# Designing an antibody Fv against a Hymenobacter DUF3630 family protein

The target, a DUF3630 family protein from Hymenobacter: MQIDFIEPWAAVGGEQASIEEELRRELSSDNALYGINLRALGRRVDCDDVLFETLSENVNFRLALVHLTWSGMAELRLWPSTKLFANTEEFVTQMLMDAQGYNS

The starting Fv, numbered sequentially along each chain: VH: EVQLVESGGGLVKPGGSLRLSCAASGFIFRRHEMHWVRQAPGKGLEWVSSIDSLSDYIYYADSVKGRFTISRDNSGNSLFLQMNSLRVEDTAVYYCARRPPPAPPPPGRDVEYNWGQGTLVTVSS VL: QSVLTQTPSASGTPGQRVTISCSGSRSDVPPGGAYWFQQFPGAAPQLLIYRNDQRPSGVPARFSGSKSDTSASLAISGLRSEDEAHYYCAARVPGGSGEVFGGGTKVTVL

Predicted complex (target, then binder):
Amino acid sequence: MQIDFIEPWAAVGGEQASIEEELRRELSSDNALYGINLRALGRRVDCDDVLFETLSENVNFRLALVHLTWSGMAELRLWPSTKLFANTEEFVTQMLMDAQGYNS
Amino acid sequence: EVQLVESGGGLVKPGGSLRLSCAASGFIFRRHEMHWVRQAPGKGLEWVSSIDSLSDYIYYADSVKGRFTISRDNSGNSLFLQMNSLRVEDTAVYYCARRPPPAPPPPGRDVEYNWGQGTLVTVSS
Amino acid sequence: QSVLTQTPSASGTPGQRVTISCSGSRSDVPPGGAYWFQQFPGAAPQLLIYRNDQRPSGVPARFSGSKSDTSASLAISGLRSEDEAHYYCAARVPGGSGEVFGGGTKVTVL
């Protein structure tokens, strides 16, 4: 899956593995993403938001926007904050809104 | 040159209120996460609250939750801390700070974690 | 309740190496990377190190950071009299983007 990121969103680079490992550390069994195979695609440069792609076939979403806490530990209930998208078009709507706020 | 200038500190009785302000210049304020950190006289640093660039993610230390409210005015380049129900243990210098995200930055970008000079809040009978 | 523990003081003579440690009580690995700050008396803190071992522009190379599985360290090589200050580590904690500071280390130059 390819997305043409615009600022404040950027494609992940060498930090991809570190971001993916942090997500695994933060997910508890209460989180909707628990146990789902996810790959980092992009991140915001101005906050801790990361966009993940699901690699699992048996879920009803393709992308997840996750606000990482960077605590390095399993989080409780409401964290990390997660927004699910069925497809890239739904995320692109969010990205365009973020760009407007970032550039205003 | 990045500058953060806090104001609004002073002497207040327990149970009282104060509103702290932080005027920002020398960077594009709306693009940065901000936070308040306090330091009681002769003591270490204690994180108080943080707010992201668009006010979507707001967090508080347990010691202030329900009493303090962080906010920002991006068009006016200002960060605020409304402090209600003040207690003697809230006595501290309050610093405004620009906090970088913990994820590695894109190549070629430097990291800045800038602090103001602080404003003193004294809570005493 | 201490989440990050620092040795309260350290000392050395000019030219020596001083190492300060910062250990967590709740993390086997310092998450998100540790920050290190320098604070002179009467002044605001200043960033020395981020993400365990990264030095921002303008911070002298004699300041270096490292980490092990459970702790972070700051080293000051070639100690100078102007390095006499308090040094704080900081890291993120669970429950949002919360942050905790260590108790601080006073470095004295003899």

All structures and outcomes here are computed predictions, and none has been confirmed by experiment.

## Step 1: heavy-chain S53H

Heavy-chain Ser53, in CDR-H2, hydrogen-bonds to the target's Asp46. Does S53H sacrifice predicted binding strength?

Yes, it does, and the starting design remains the incumbent. Histidine bonds to the target's Arg44 and touches Cys47, but lets go of Asp46. Heavy-chain Arg31, Leu54 and Tyr57 each lose a contact too, suggesting that the bulky ring unsettles its neighbours.

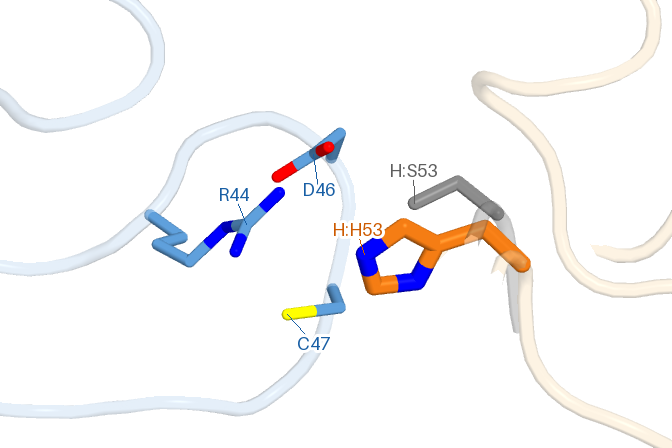
Heavy-chain S53H, with the old side chain in gray, the new one in orange, and target Arg44, Asp46 and Cys47 in blue. The close-ups each come from a single predicted structure, whose polar contacts are dashed; some don't hold up in repeat predictions, and the text doesn't count them.

## Step 2: heavy-chain R31N

In CDR-H1, heavy-chain Arg31 lies against the target's Tyr102 and hydrogen-bonds to its backbone and to Asn103. What does R31N do to the modelled affinity?

It lowers it. Asparagine still touches Tyr102 and bonds to it, but the link to Asn103 is gone. A short, neutral amide probably cannot replace arginine's reach and charge.

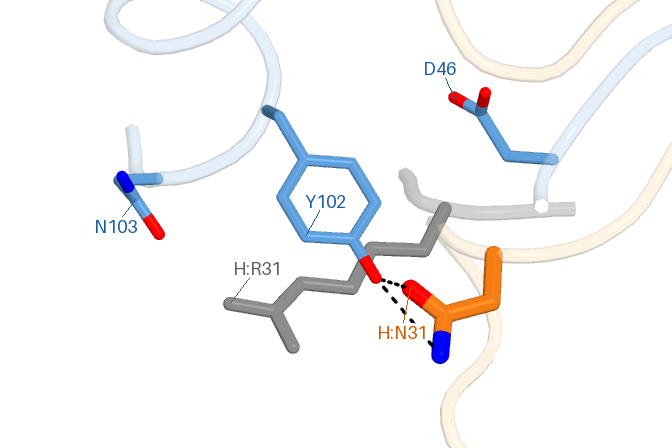
Heavy-chain R31N near target Asp46, Tyr102 and Asn103.

## Step 3: light-chain G95D

Light-chain Gly95, in CDR-L3, makes a backbone hydrogen bond to the target's Glu75. Is G95D an upgrade?

No, it is predicted to be a large downgrade. The complex cannot be placed reliably, so any new contacts are unknown. The loop may need glycine's small size or flexibility, and a negative charge beside Glu75 could add to the trouble.

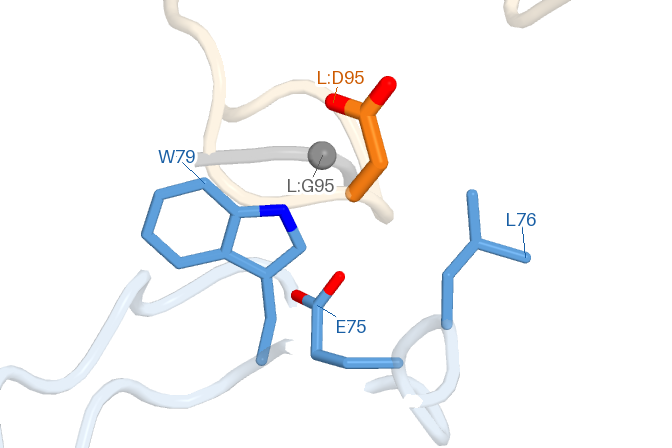
Light-chain G95D near target Glu75, Leu76 and Trp79.

## Step 4: heavy-chain R31M

Methionine is long and flexible, like the heavy-chain Arg31 that bonds to the target's Tyr102 and Asn103. Would you expect R31M to loosen the binder's hold?

Yes, the predicted hold loosens. Methionine rests against Tyr102 but makes neither hydrogen bond. Length alone seems insufficient without a charged tip.

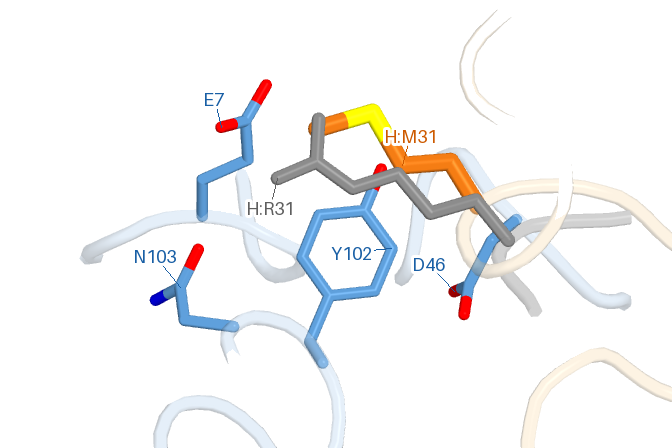
Heavy-chain R31M near target Glu7, Asp46, Tyr102 and Asn103.

## Step 5: heavy-chain S53D

Here an acid replaces heavy-chain Ser53, the hydrogen-bond partner of the target's Asp46. Does S53D cost binding strength in the prediction?

Yes, some strength is lost. Aspartate forms a salt bridge with the target's Arg44, but it also sits close to the negative Asp46. Like histidine, it trades the Asp46 bond for one to Arg44, apparently a poor exchange.

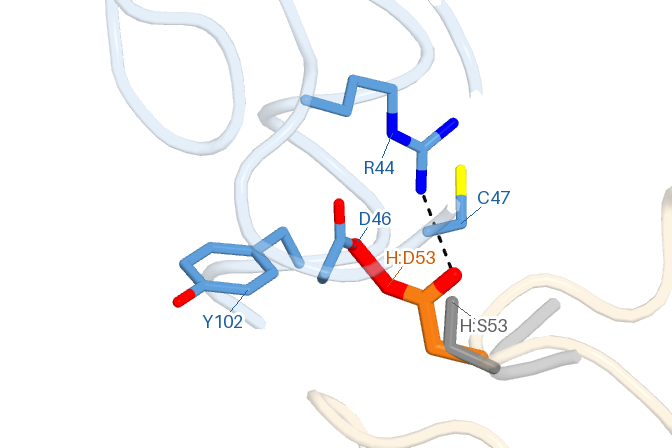
Heavy-chain S53D near target Arg44, Asp46, Cys47 and Tyr102.

## Step 6: heavy-chain Y57S

Heavy-chain Tyr57, in CDR-H2, lies across the target's Asp49 and His67 and hydrogen-bonds to Asp49. How does Y57S affect the computed affinity?

It lowers it sharply. Serine has a hydroxyl too, but it hardly reaches either residue. The ring probably both covers this patch of target strands and carries the hydroxyl out to its partner.

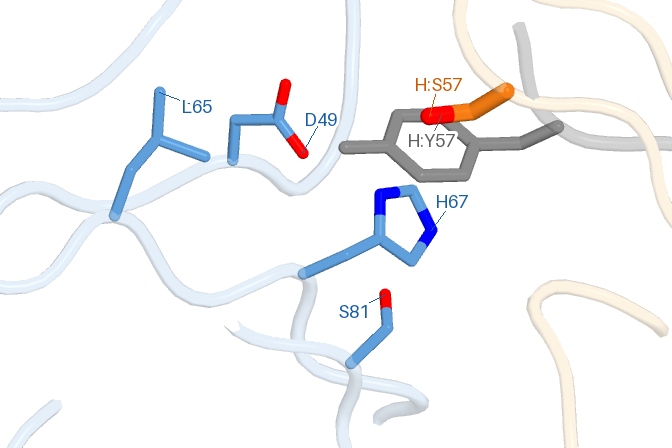
Heavy-chain Y57S near target Asp49, Leu65, His67 and Ser81.

## Step 7: heavy-chain R31L

This substitution puts a branched hydrocarbon in place of heavy-chain Arg31, which bonds to the target's Tyr102 and Asn103. Is R31L an upgrade?

No, the prediction is a steep downgrade. Leucine keeps only a nonpolar contact with Tyr102. Methionine does the same at less cost, so the contacts do not explain the gap, though branching may fit poorly here.

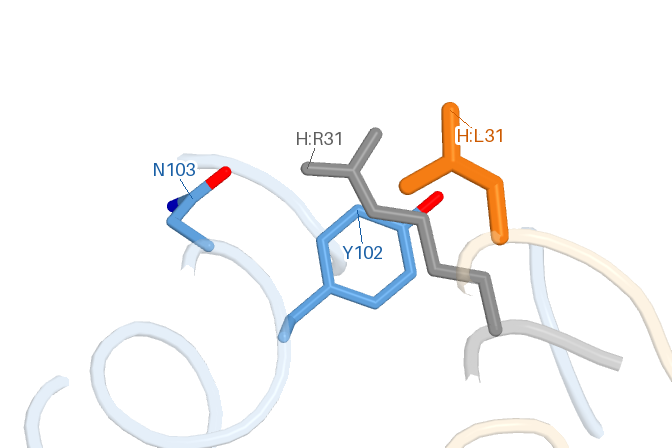
Heavy-chain R31L near target Tyr102 and Asn103.

## Step 8: light-chain P31V

Light-chain Pro31, in CDR-L1, rests against the target's Gly72. Would you expect P31V to weaken the binder's grip?

No, the modelled grip is about the same, and the incumbent stays. Valine touches the target's Arg25 instead, while small gains and losses appear along the heavy chain. The Gly72 contact seems dispensable.

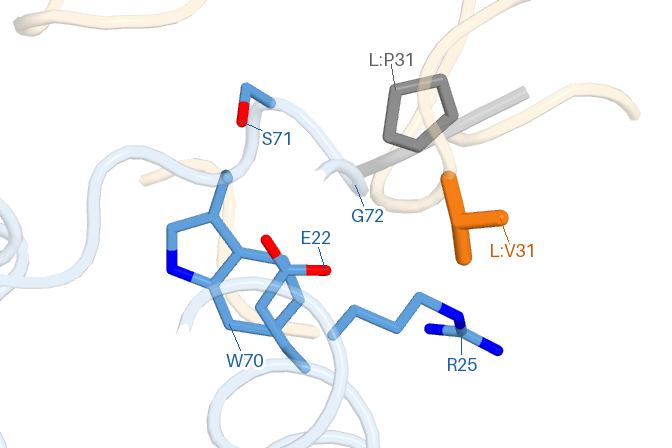
Light-chain P31V near target Glu22, Arg25, Trp70, Ser71 and Gly72.

## Step 9: heavy-chain Y57F

Phenylalanine is tyrosine without the hydroxyl, the group heavy-chain Tyr57 offers to the target's Asp49 while lying against His67. Does Y57F sacrifice predicted strength?

Yes, though less than serine does. The ring still meets His67, but all contact with Asp49 is lost. Ring and hydroxyl each appear to contribute.

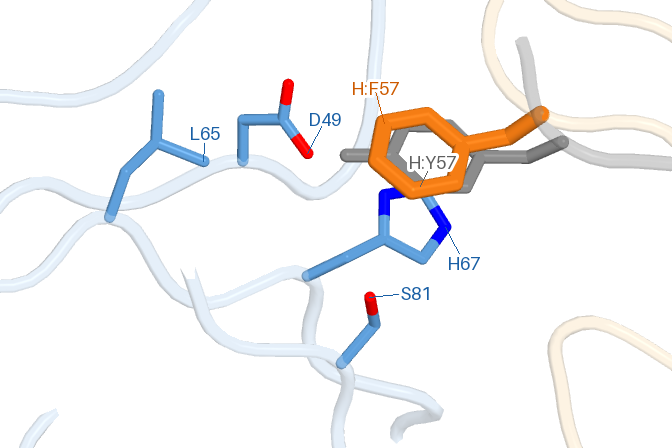
Heavy-chain Y57F near target Asp49, Leu65, His67 and Ser81.

## Step 10: heavy-chain R31K

Lysine shares the charge of heavy-chain Arg31 but has fewer donors to offer the target's Tyr102 and Asn103. What does R31K do to the predicted affinity?

Nothing meaningful; it holds steady, and arginine is retained. Lysine stays against Tyr102 and swaps the hydrogen bonds for a salt bridge with the target's Glu7. A long, positive side chain seems to have more than one way to satisfy this site.

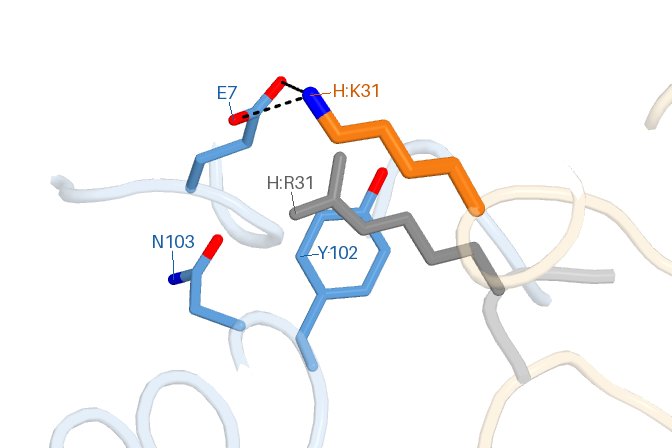
Heavy-chain R31K near target Glu7, Tyr102 and Asn103.

## Step 11: heavy-chain Y57K

Now lysine replaces heavy-chain Tyr57, which covers the target's Asp49 and His67. Is Y57K an upgrade?

No, it is a predicted downgrade. Lysine forms a salt bridge with Asp49 and touches His67, while heavy-chain Arg30 and Arg31 each lose a bond to the target's backbone. A flexible chain probably covers this surface less well than a flat ring, even with a complementary charge.

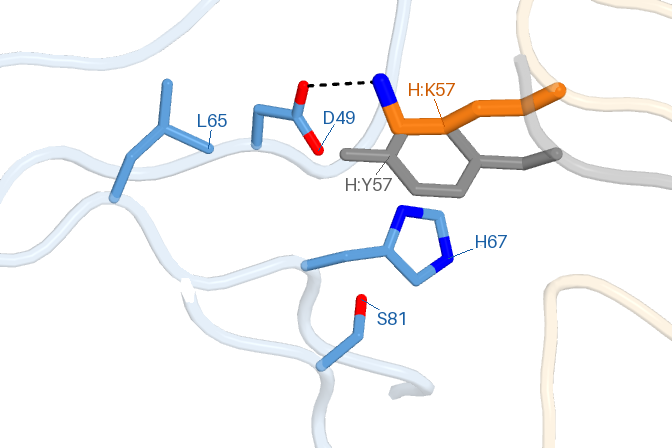
Heavy-chain Y57K near target Asp49, Leu65, His67 and Ser81.

## Step 12: light-chain G32S

Light-chain Gly32, in CDR-L1, only grazes the target's Trp70. Would you expect G32S to loosen the hold?

No, it tightens the predicted hold, and this design becomes the incumbent. Serine nestles against Trp70 and hydrogen-bonds to its backbone. A small polar side chain apparently fills unused space, outweighing the contact that light-chain Pro31 loses with the target's Gly72.

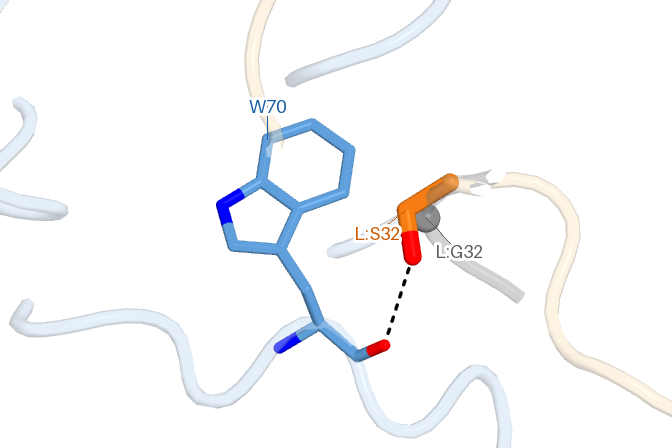
Light-chain G32S beside target Trp70.

## Step 13: heavy-chain R31N

With light-chain Ser32 in place, heavy-chain Arg31 still bonds to the target's Tyr102 and Asn103. Does R31N sacrifice computed strength in this setting?

Yes, as it does in step 2. Asparagine again holds Tyr102 and misses Asn103. No other contacts change this time, which suggests that the cost is local.

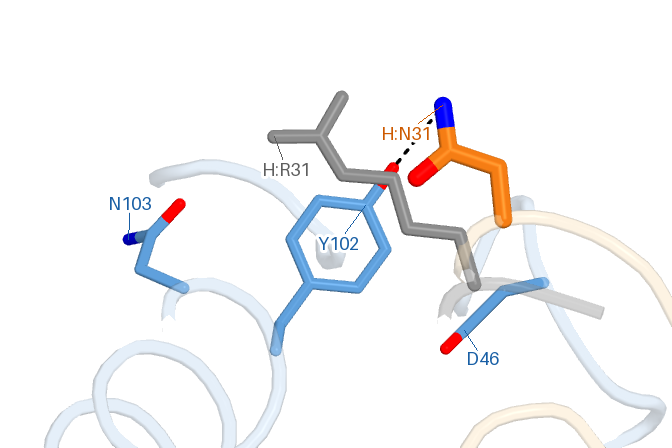
Heavy-chain R31N near target Asp46, Tyr102 and Asn103.

## Step 14: heavy-chain R31I

Isoleucine, which branches next to the backbone, now replaces heavy-chain Arg31 opposite the target's Tyr102 and Asn103. What does R31I do to the modelled affinity?

It lowers it greatly. Isoleucine touches Tyr102 but forms no hydrogen bonds. Its resemblance to the leucine result supports the idea that branched, nonpolar side chains suit this site least.

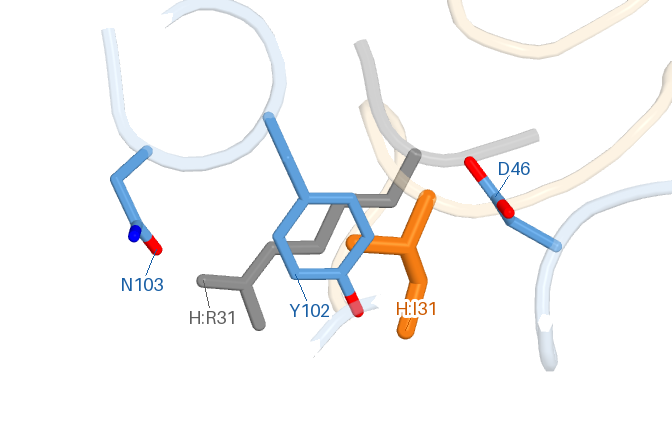
Heavy-chain R31I near target Asp46, Tyr102 and Asn103.

## Step 15: heavy-chain P102R

Heavy-chain Pro102, in the proline-rich CDR-H3, sits against the target's Asp48 and Trp70. Is P102R an upgrade?

Yes, it is a predicted upgrade, and it is carried forward. Arginine keeps both contacts, and its backbone hydrogen-bonds to Asp48, as does that of heavy-chain Ala103. Heavy-chain Pro104 now meets Trp70, and heavy-chain Glu33 no longer crowds Asp48 with a like charge, although light-chain Arg92 loses its salt bridge there. Proline has no backbone NH to donate, so the gain may owe as much to removing proline as to adding charge.

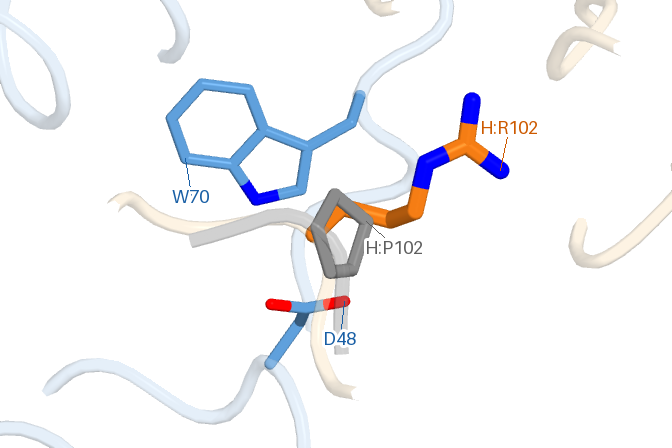
Heavy-chain P102R near target Asp48 and Trp70.

## Step 16: light-chain S97D

Light-chain Ser97, in CDR-L3, makes no consistent contact with the target. Would you expect S97D to loosen the binder's hold?

No, the modelled hold tightens, and the substitution joins the incumbent. Aspartate touches the target's His67 and hydrogen-bonds to it, and light-chain Arg92 regains its salt bridge with the target's Asp48. A carboxylate is a good partner for histidine, and this added anchor may steady the loop.

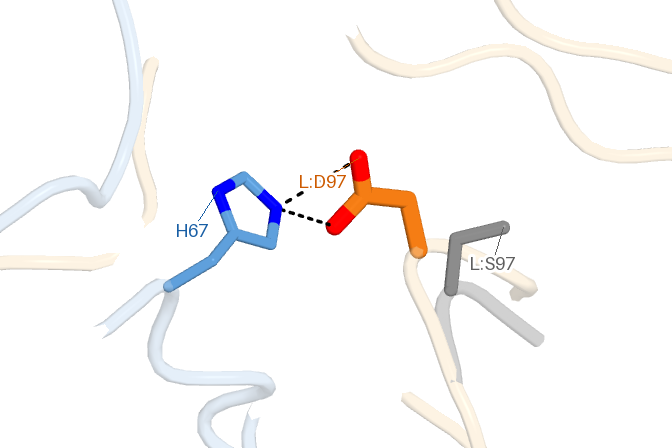
Light-chain S97D beside target His67.

## Step 17: light-chain R92K

Light-chain Arg92, in CDR-L3, pairs with the target's Asp48 and leans on Trp70. Does R92K sacrifice predicted binding strength?

Yes, it does. Lysine lies along the target's Thr69, Trp70 and Ser71 without forming the salt bridge. Heavy-chain Arg102 also loses its bond to Asp48, and heavy-chain Glu33 comes close to that acid again. Arginine's broad, flat tip may help organize this cluster in a way that charge alone cannot.

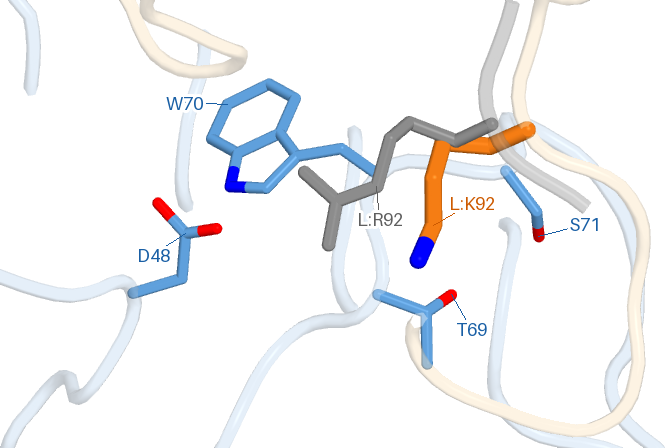
Light-chain R92K near target Asp48, Thr69, Trp70 and Ser71.

## Step 18: light-chain G95I

A bulky, uncharged residue replaces light-chain Gly95, whose backbone bonds to the target's Glu75. What does G95I do to the computed affinity?

It lowers it severely. Isoleucine reaches the target's Trp79, but the Glu75 bond disappears, and light-chain Arg92 loses both Asp48 and Trp70. Since acidic and nonpolar replacements both fare badly, the loop's shape probably depends on glycine.

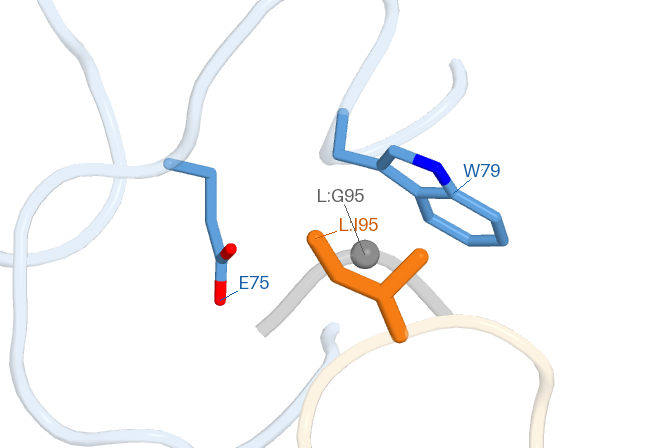
Light-chain G95I near target Glu75 and Trp79.

## What this target wants

The best design is the incumbent from step 16, carrying light-chain G32S, heavy-chain P102R and light-chain S97D. It is predicted to bind far better than the start, with a confidently modelled interface.

Its sequence is: VH: EVQLVESGGGLVKPGGSLRLSCAASGFIFRRHEMHWVRQAPGKGLEWVSSIDSLSDYIYYADSVKGRFTISRDNSGNSLFLQMNSLRVEDTAVYYCARRPPRAPPPPGRDVEYNWGQGTLVTVSS VL: QSVLTQTPSASGTPGQRVTISCSGSRSDVPPSGAYWFQQFPGAAPQLLIYRNDQRPSGVPARFSGSKSDTSASLAISGLRSEDEAHYYCAARVPGGDGEVFGGGTKVTVL

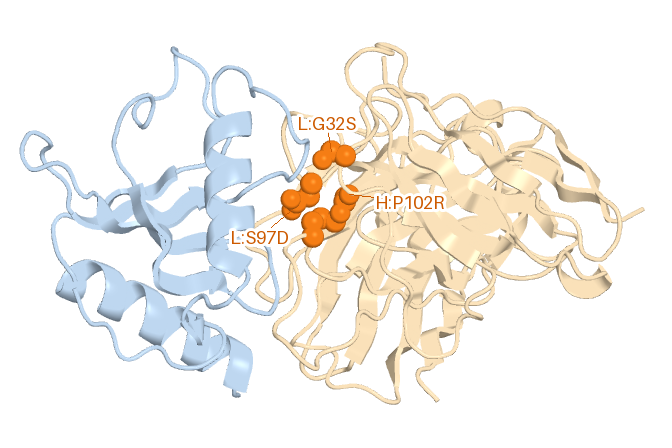
The final complex, with the target in pale blue, the binder in pale orange and the side chains that differ from the start as orange spheres.

The predictions favor building around the target's Asp48 and Trp70. Light-chain Arg92 engages both, while heavy-chain Arg102 and Ala103 touch Trp70 and offer backbone bonds to Asp48. Serine is preferred to glycine at light-chain 32, although its Trp70 contacts are not evident in the final model.

Around that core, they favor tyrosine at heavy-chain 57 for the target's Asp49 and His67, and aspartate at light-chain 97 as another partner for His67. Heavy-chain 53 does best with a small hydroxyl for the target's Asp46. Heavy-chain 31 needs a long, positive side chain, arginine or lysine, beside the target's Tyr102. Light-chain 95 should stay glycine, while light-chain 31 tolerates valine.

They disfavor uncharged residues at heavy-chain 31, especially branched nonpolar ones, along with histidine or aspartate at heavy-chain 53, loss of the ring or hydroxyl at heavy-chain 57, and lysine at light-chain 92. A new salt bridge does not by itself raise predicted affinity here. The gains come from substitutions that add hydrogen bonds while leaving most of the existing interface in place.